The target is a transporter from Alteromonadaceae, with this sequence: MDIALFSSMVLFAFVMAGTPGPNNMLLTFSGANFGYKRSVPQMAGIPTGIATMILLMGLGLSWVFQQYPSLQWTLKILGSAYLLYLALRILRQSQLAKQQMAKPLSFFESLGFQYLNPKAWMMTSSAVASFALPGEAYWESIWALVLTFFLVNPVTGSIWVSFGKFIARWLSAPIARQRFNITMSFLTAGCVVLLWV

Our starting binder is a nanobody: EVQLLESGGGEVQPGGSLRLSCAASGFTIEYVTMSWYRQAPGKQREWVSTIVKVGFIYYAESVKGRFTISRDNAKNTLYLQMSSLRAEDTAVYYCAKSVLEPYGFILVTITYWGQGTLVTVKP

This is the structural model for those sequences.
């Protein structure tokens, strides 16, 4: 593997995984309300889901999207519904004063959400389309992408979780925390727009 | 309209050299991934070499050290310098352009092919 190609994969992964989106909004909320350690399963679900999606795209799953146009529409609808559900969960937590109420997304919830997230599909399809090598190096390049995202996603996820945890230092007053959680709820719901552009 | 026109094929003795050219029109070769493929009689099309838009170059193991891919951005032309040719290099050689195009929320690779140029290495 050429070091310059690998460097390009890493940069691509950082930009795509690190930019604001549904995962990063949910991680910021989780970091602020539950801390880093409790957010680890949610963070781990993301690279696991992305890795499986890269492998599927490497097997030629883009052909399925082309044969069944309604699939993309269905995923947008299901993803929108799930994001609105999560936004409501966040909003309900801001209405409850006791910490016993909510918990972060589980590993499996986070993993499954990647499949309902058009950004994750765009990211994995773009990665395969941009970096897959022809010929006998094809599967080496696909596994290099899997490894790259598996290493980069935890870093970008940790940044967003830590950002949320840092913000929490400024939320000691109950009203400030309520306003933050309401804001995160609306940002999460607003990510529905991103699914349809 | 995207067009890829290969030339430079012909007969050559083992150990000889040929330079294939692919004149591109309808797009700028500098900003896309360009490749050479070949198809021997009775075999599947196989990848030979690729130059990506940022200039990284890749070769199939069977041709590494013997073939050189290059491009001339001013002439909008892709080249394949073949040397130390062997009988197994006999094939129709195809120039290919690869671009990324959106399809809904996924990105797919679209490949454009030339008509090919025959290279024959006499046994």

The site consists of several helices and a neighbouring loop. From the nanobody's CDR3 loop, Phe105 and Ile106 settle among target residues including Phe65, Leu75 and Trp121, while Leu100 and Leu107 lie along the target's Ser125–Ser130 stretch. CDR2 meets the target's N-terminus, and the framework rests on its Pro134–Glu136 loop.

All structures and effects on binding here are computed by a predictive model, not measured. Numbering runs sequentially along each chain, without an antibody scheme. Substitutions are always in the nanobody, and we compare each design with the best so far, the working design.

We begin with Phe56→Val and Ile106→Phe. Predicted affinity falls sharply. Position 56 shifts from target Ala4 to Asp2. The new ring at 106 gives up target Ser62 and reaches Met57 and Gln72. It may be too bulky to sit comfortably between these helices, though either substitution could be responsible.

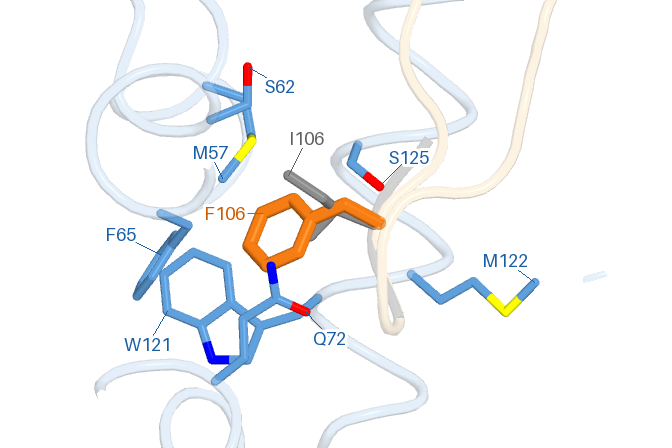
Ile106→Phe near target Met57, Phe65 and Trp121, with the old side chain gray, the new one orange and target residues blue. In every panel, a dashed line is a polar contact in that particular model; only those that persist from model to model count as bonds in the text.

Next come Tyr103→Ser and Gly104→Asp, which together are expected to reduce affinity. Asp104 forms a salt bridge with target Lys76, but Ser103 loses the tyrosine's packing and hydrogen bond to target Gln66. Binder Glu61 also ends up near the like charge of target Glu136. The salt bridge may not repay these changes or the loss of glycine's flexibility.

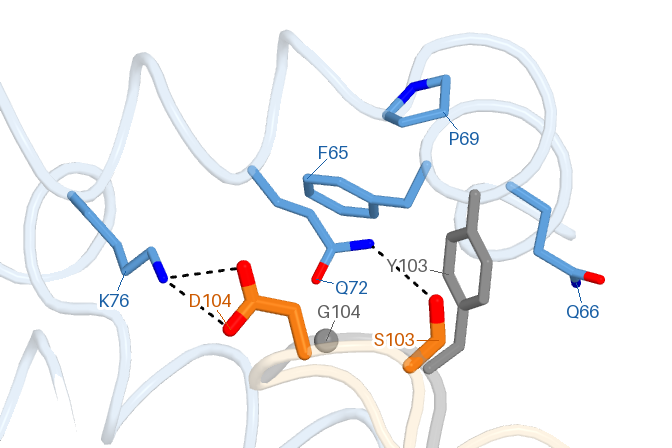
Tyr103→Ser and Gly104→Asp beside target Gln66, Gln72 and Lys76.

With Tyr58→Phe and Leu107→Asn, the design comes out behind in the prediction. The ring at 58 still meets target Leu5 and Leu133. Asn107 exchanges packing against target Ser126 for a hydrogen bond, and binder Leu100 loses target Ser130. An amide must shed water to make such a bond, which may cancel its benefit.

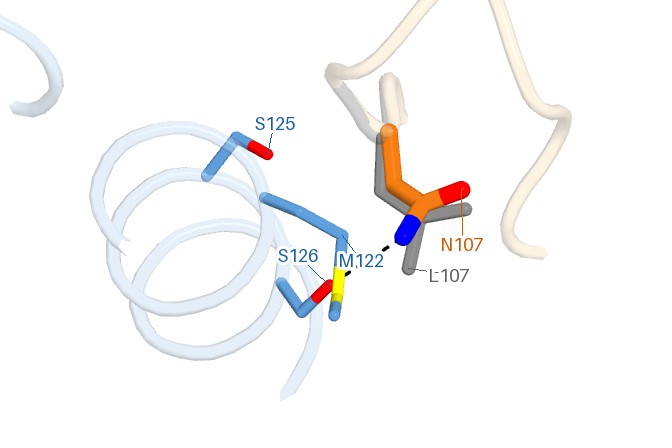
Leu107→Asn with target Met122, Ser125 and Ser126.

Now take Leu100→Pro with Leu107→Trp. Predicted affinity rises, and this becomes the working design. Trp107 retains the backbone hydrogen bond to target Ser125 and spreads across Met122, Ser125 and Ser126. Pro100 keeps target Ala129 but lets go of Ser130. The broad indole plausibly covers this helix better, while proline may stiffen the loop.

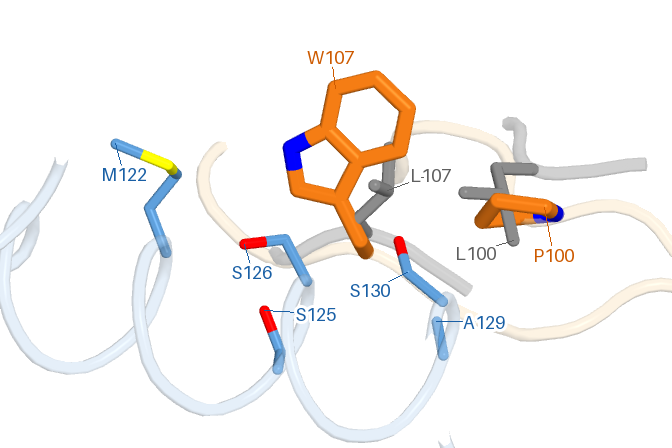
Leu107→Trp and Leu100→Pro along the target helix from Met122 to Ser130.

Adding Pro100→Met and Ile106→Phe is expected to give a much weaker binder. Met100 touches more of the target, spanning Ser126, Ala129 and Ser130, and Phe106 again trades target Ser62 for Met57 and Gln72. Both designs carrying Phe106 fall a long way, which casts suspicion on that ring.

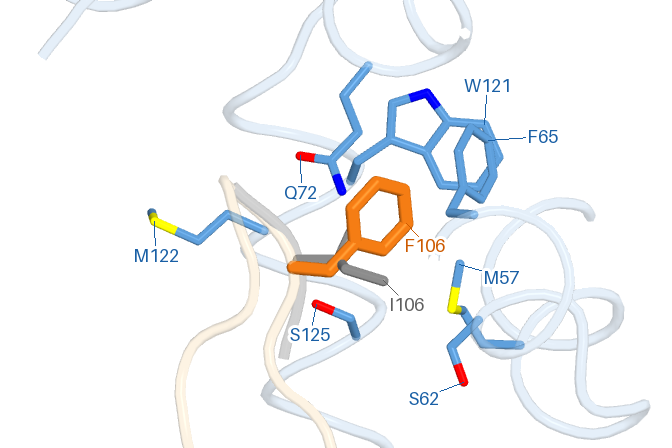
Ile106→Phe among target Met57, Ser62, Phe65 and Gln72.

The pair Thr33→Met and Thr109→Gln is expected to enhance affinity, and we carry both forward. Thr109 already hydrogen-bonds to the backbone of target Ala129. The longer glutamine keeps that bond, rests against Ala129 and also bonds to the backbone of target Ala132. Met33, in CDR1, only grazes the target loop, so the glutamine's reach may be what helps, though we cannot separate the two.

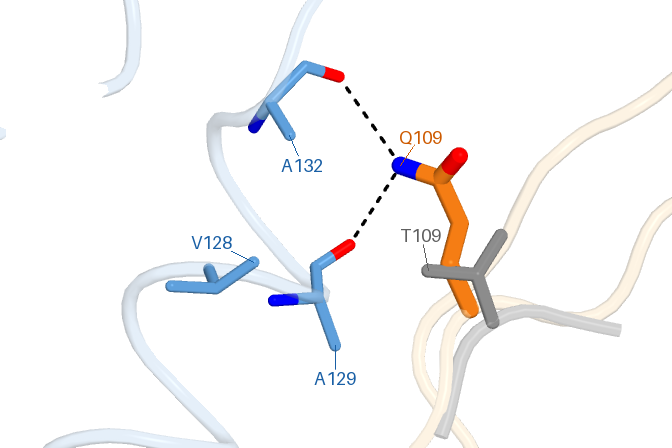
Thr109→Gln beside target Val128, Ala129 and Ala132.

Then we have Phe56→Asn and Tyr103→Lys. This design comes out ahead in the prediction and takes over as the working design. Where Phe56 lay against target Asp2 and Ala4, Asn56 hydrogen-bonds to Asp2, and binder Val54 now covers Ala4. An amide seems a better neighbour for a carboxylate than a nonpolar ring is. Lys103 gives up target Gln66 but keeps its backbone bond to target Gln72.

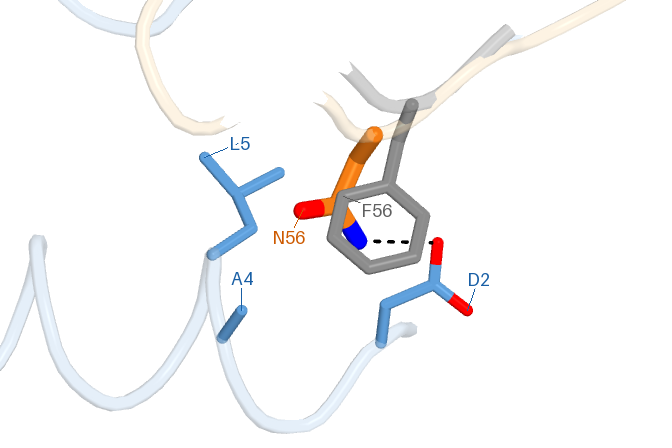
Phe56→Asn with target Asp2, Ala4 and Leu5.

When Phe105→Tyr is combined with Ile106→Trp, predicted affinity falls. Tyr105 keeps target Lys76 and Pro118 but loses Gln72, Leu75 and Trp121. Trp106 leaves target Trp121 and Ser125 for Leu71 and Leu75. Enlarging both neighbours appears to push them away from Trp121.

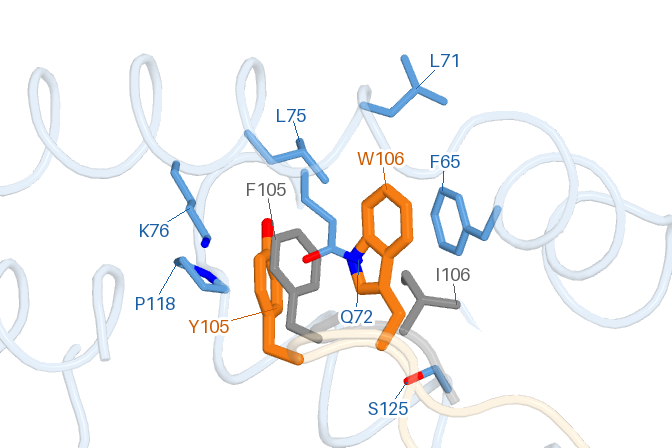
Phe105→Tyr and Ile106→Trp among target Phe65, Leu71, Leu75 and Pro118.

The design with Gly104→Asn and Trp107→Asn is expected to be a weaker binder. Asn104 presses closer to target Gln72 than glycine does. Asn107 hydrogen-bonds to target Ser126 but loses the packing against Ser125, and binder Ile106 slips off target Trp121. Again, a polar bond at 107 seems a poor exchange for a broad surface.

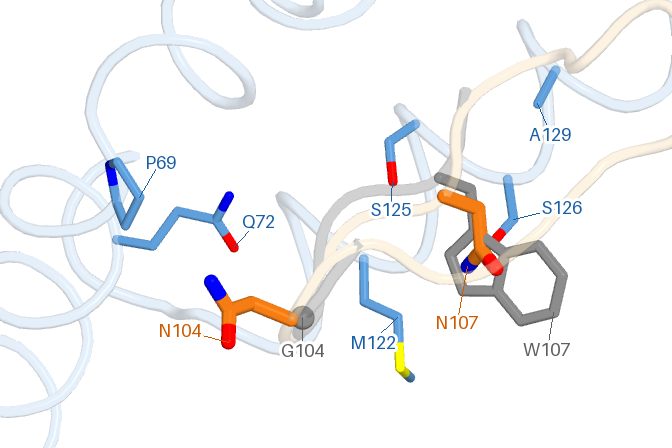
Trp107→Asn and Gly104→Asn near target Gln72, Ser125 and Ser126.

What about Lys103→Ser with Trp107→Tyr? Predicted affinity is about the same, so the working design stays. Ser103 preserves the bond to target Gln72, which uses only the binder's backbone. Tyr107 lies over target Met122 and Ser126 and keeps its backbone bond to Ser125, suggesting that another large aromatic can serve here.

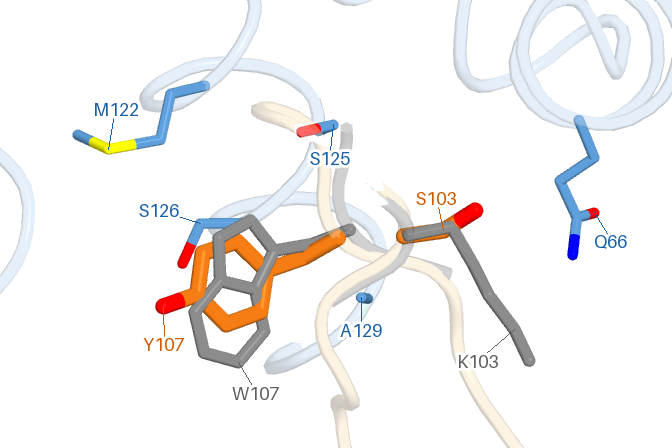
Trp107→Tyr and Lys103→Ser with target Gln66, Met122, Ser125 and Ser126.

Pro100→Gln and Phe105→Gln put the design far behind in the prediction. Gln100 gains hydrogen bonds to target Ser126 and Ser130. Gln105, however, abandons target Leu75, Pro118 and Trp121, leaving its side chain against Lys76 alone. Vacating that hydrophobic pocket is a likely cost, though losing proline may add to it.

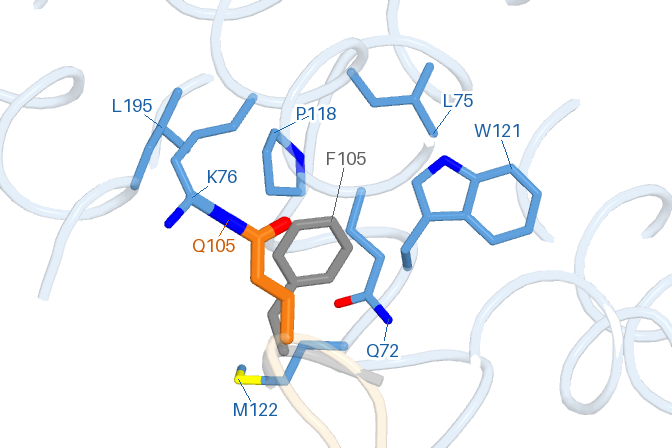
Phe105→Gln amid target Leu75, Lys76, Pro118 and Trp121.

Met33→Val together with Phe105→Trp is expected to reduce affinity. Val33 loses methionine's light touch on the target loop. Trp105 keeps most of the pocket and adds a hydrogen bond to the backbone of target Gln72, but no longer meets Lys76. These modest changes do not clearly explain the result.

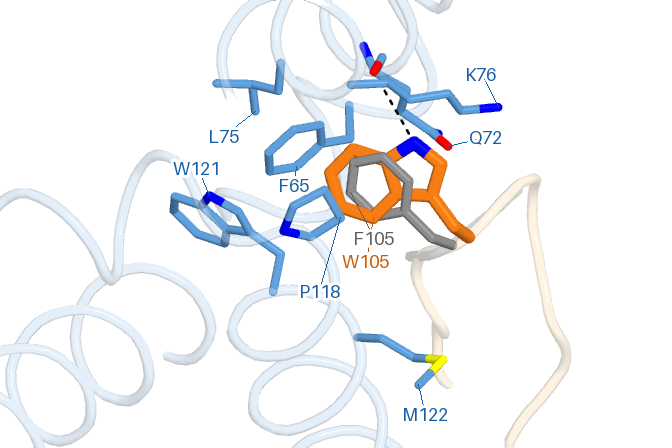
Phe105→Trp with target Gln72, Leu75, Lys76 and Trp121.

Now consider Pro102→Lys and Trp107→Ile. Predicted affinity falls. Pro102 has no lasting contact with the target, and the lysine merely skims target Val197. Ile107 meets target Met122, Ser126 and Ala129 but holds Ser125 only through its backbone bond, while binder Ile106 loses target Gln72 and Trp121. The cost could lie in giving up the aromatic face, the proline's rigidity, or both.

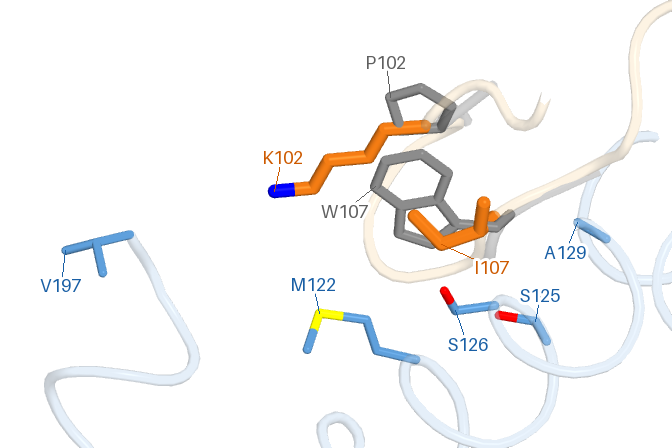
Trp107→Ile and Pro102→Lys with target Met122, Ser125, Ser126, Ala129 and Val197.

With Ser35→Thr and Phe105→Tyr, the prediction is roughly level, and we keep the working design. Position 35, in CDR1, just brushes target Pro134 either way. Tyr105 loses target Leu75, holds Lys76, Pro118 and Trp121, and gains a bond to the backbone of Gln72. Tyrosine thus looks tolerable, which points to Trp106, or the combination, as the trouble in the earlier Tyr105 design.

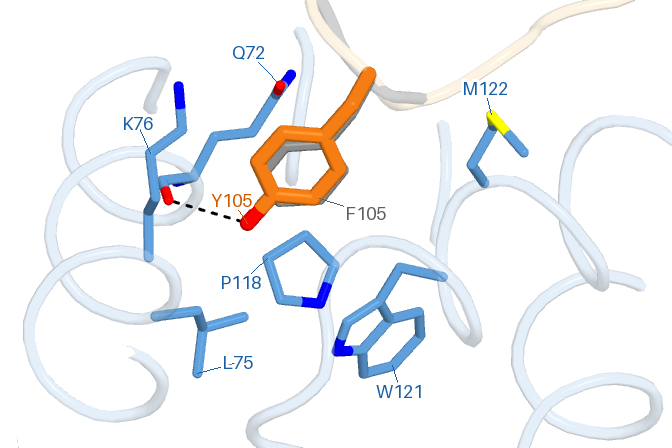
Phe105→Tyr among target Gln72, Leu75, Lys76, Pro118 and Trp121.

Combining Phe105→Gln with Ile106→Val is expected to give a weaker binder. Gln105 stays with target Gln72 and Lys76 but again leaves Leu75, Pro118 and Trp121. The shorter Val106 keeps target Phe65 and Ser125 and loses Gln72 and Trp121. Neither position now covers Trp121, and the lost nonpolar packing plausibly accounts for the decline.

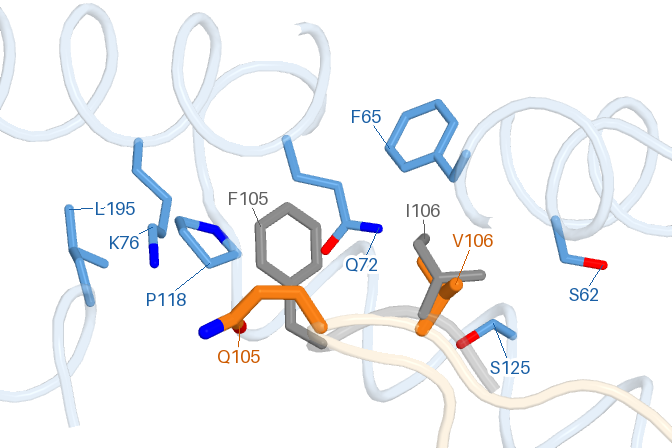
Phe105→Gln and Ile106→Val near target Phe65, Gln72, Lys76 and Ser125.

The best design overall carries Thr33→Met, Phe56→Asn, Leu100→Pro, Tyr103→Lys, Leu107→Trp and Thr109→Gln. It comes out far ahead of the start in the prediction, with a confidently modelled interface. Here is its sequence: EVQLLESGGGEVQPGGSLRLSCAASGFTIEYVMMSWYRQAPGKQREWVSTIVKVGNIYYAESVKGRFTISRDNAKNTLYLQMSSLRAEDTAVYYCAKSVPEPKGFIWVQITYWGQGTLVTVKP

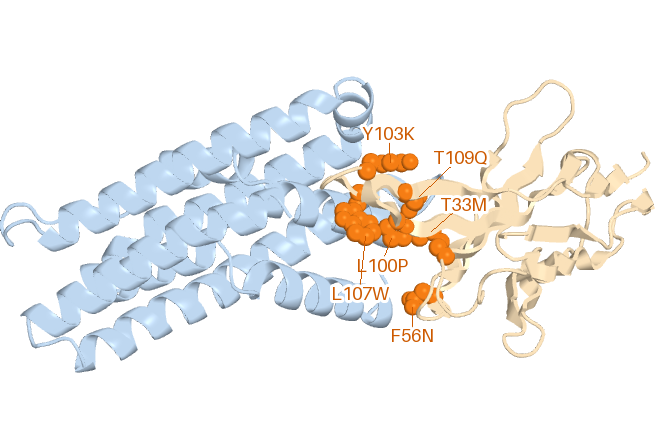
The whole final complex, with the target pale blue, the binder pale orange and the side chains that differ from the start as orange spheres.

So what does this target want from a binder? The predictions favor an interface carried by binder positions 105 to 107. They prefer phenylalanine, or perhaps tyrosine, at 105 against target Pro118 and Trp121, isoleucine at 106 between target Phe65 and Trp121, and a large aromatic at 107 over target Ser125 and Ser126. Around that core, they favor proline at 100, glutamine at 109 reaching the target's backbone, asparagine at 56 facing target Asp2, and possibly methionine at 33. Position 103 seems permissive, since its bond to target Gln72 needs no particular side chain.

The predictions disfavor designs with an aromatic ring at 106, glutamine at 105, or asparagine or isoleucine at 107, and they give us reason to leave binder Gly104 and Pro102 alone. Because the substitutions come in pairs, each preference remains an inference. The recurring pattern is that designs which give up nonpolar packing in the core for polar side chains come out behind in the prediction, even when they gain hydrogen bonds.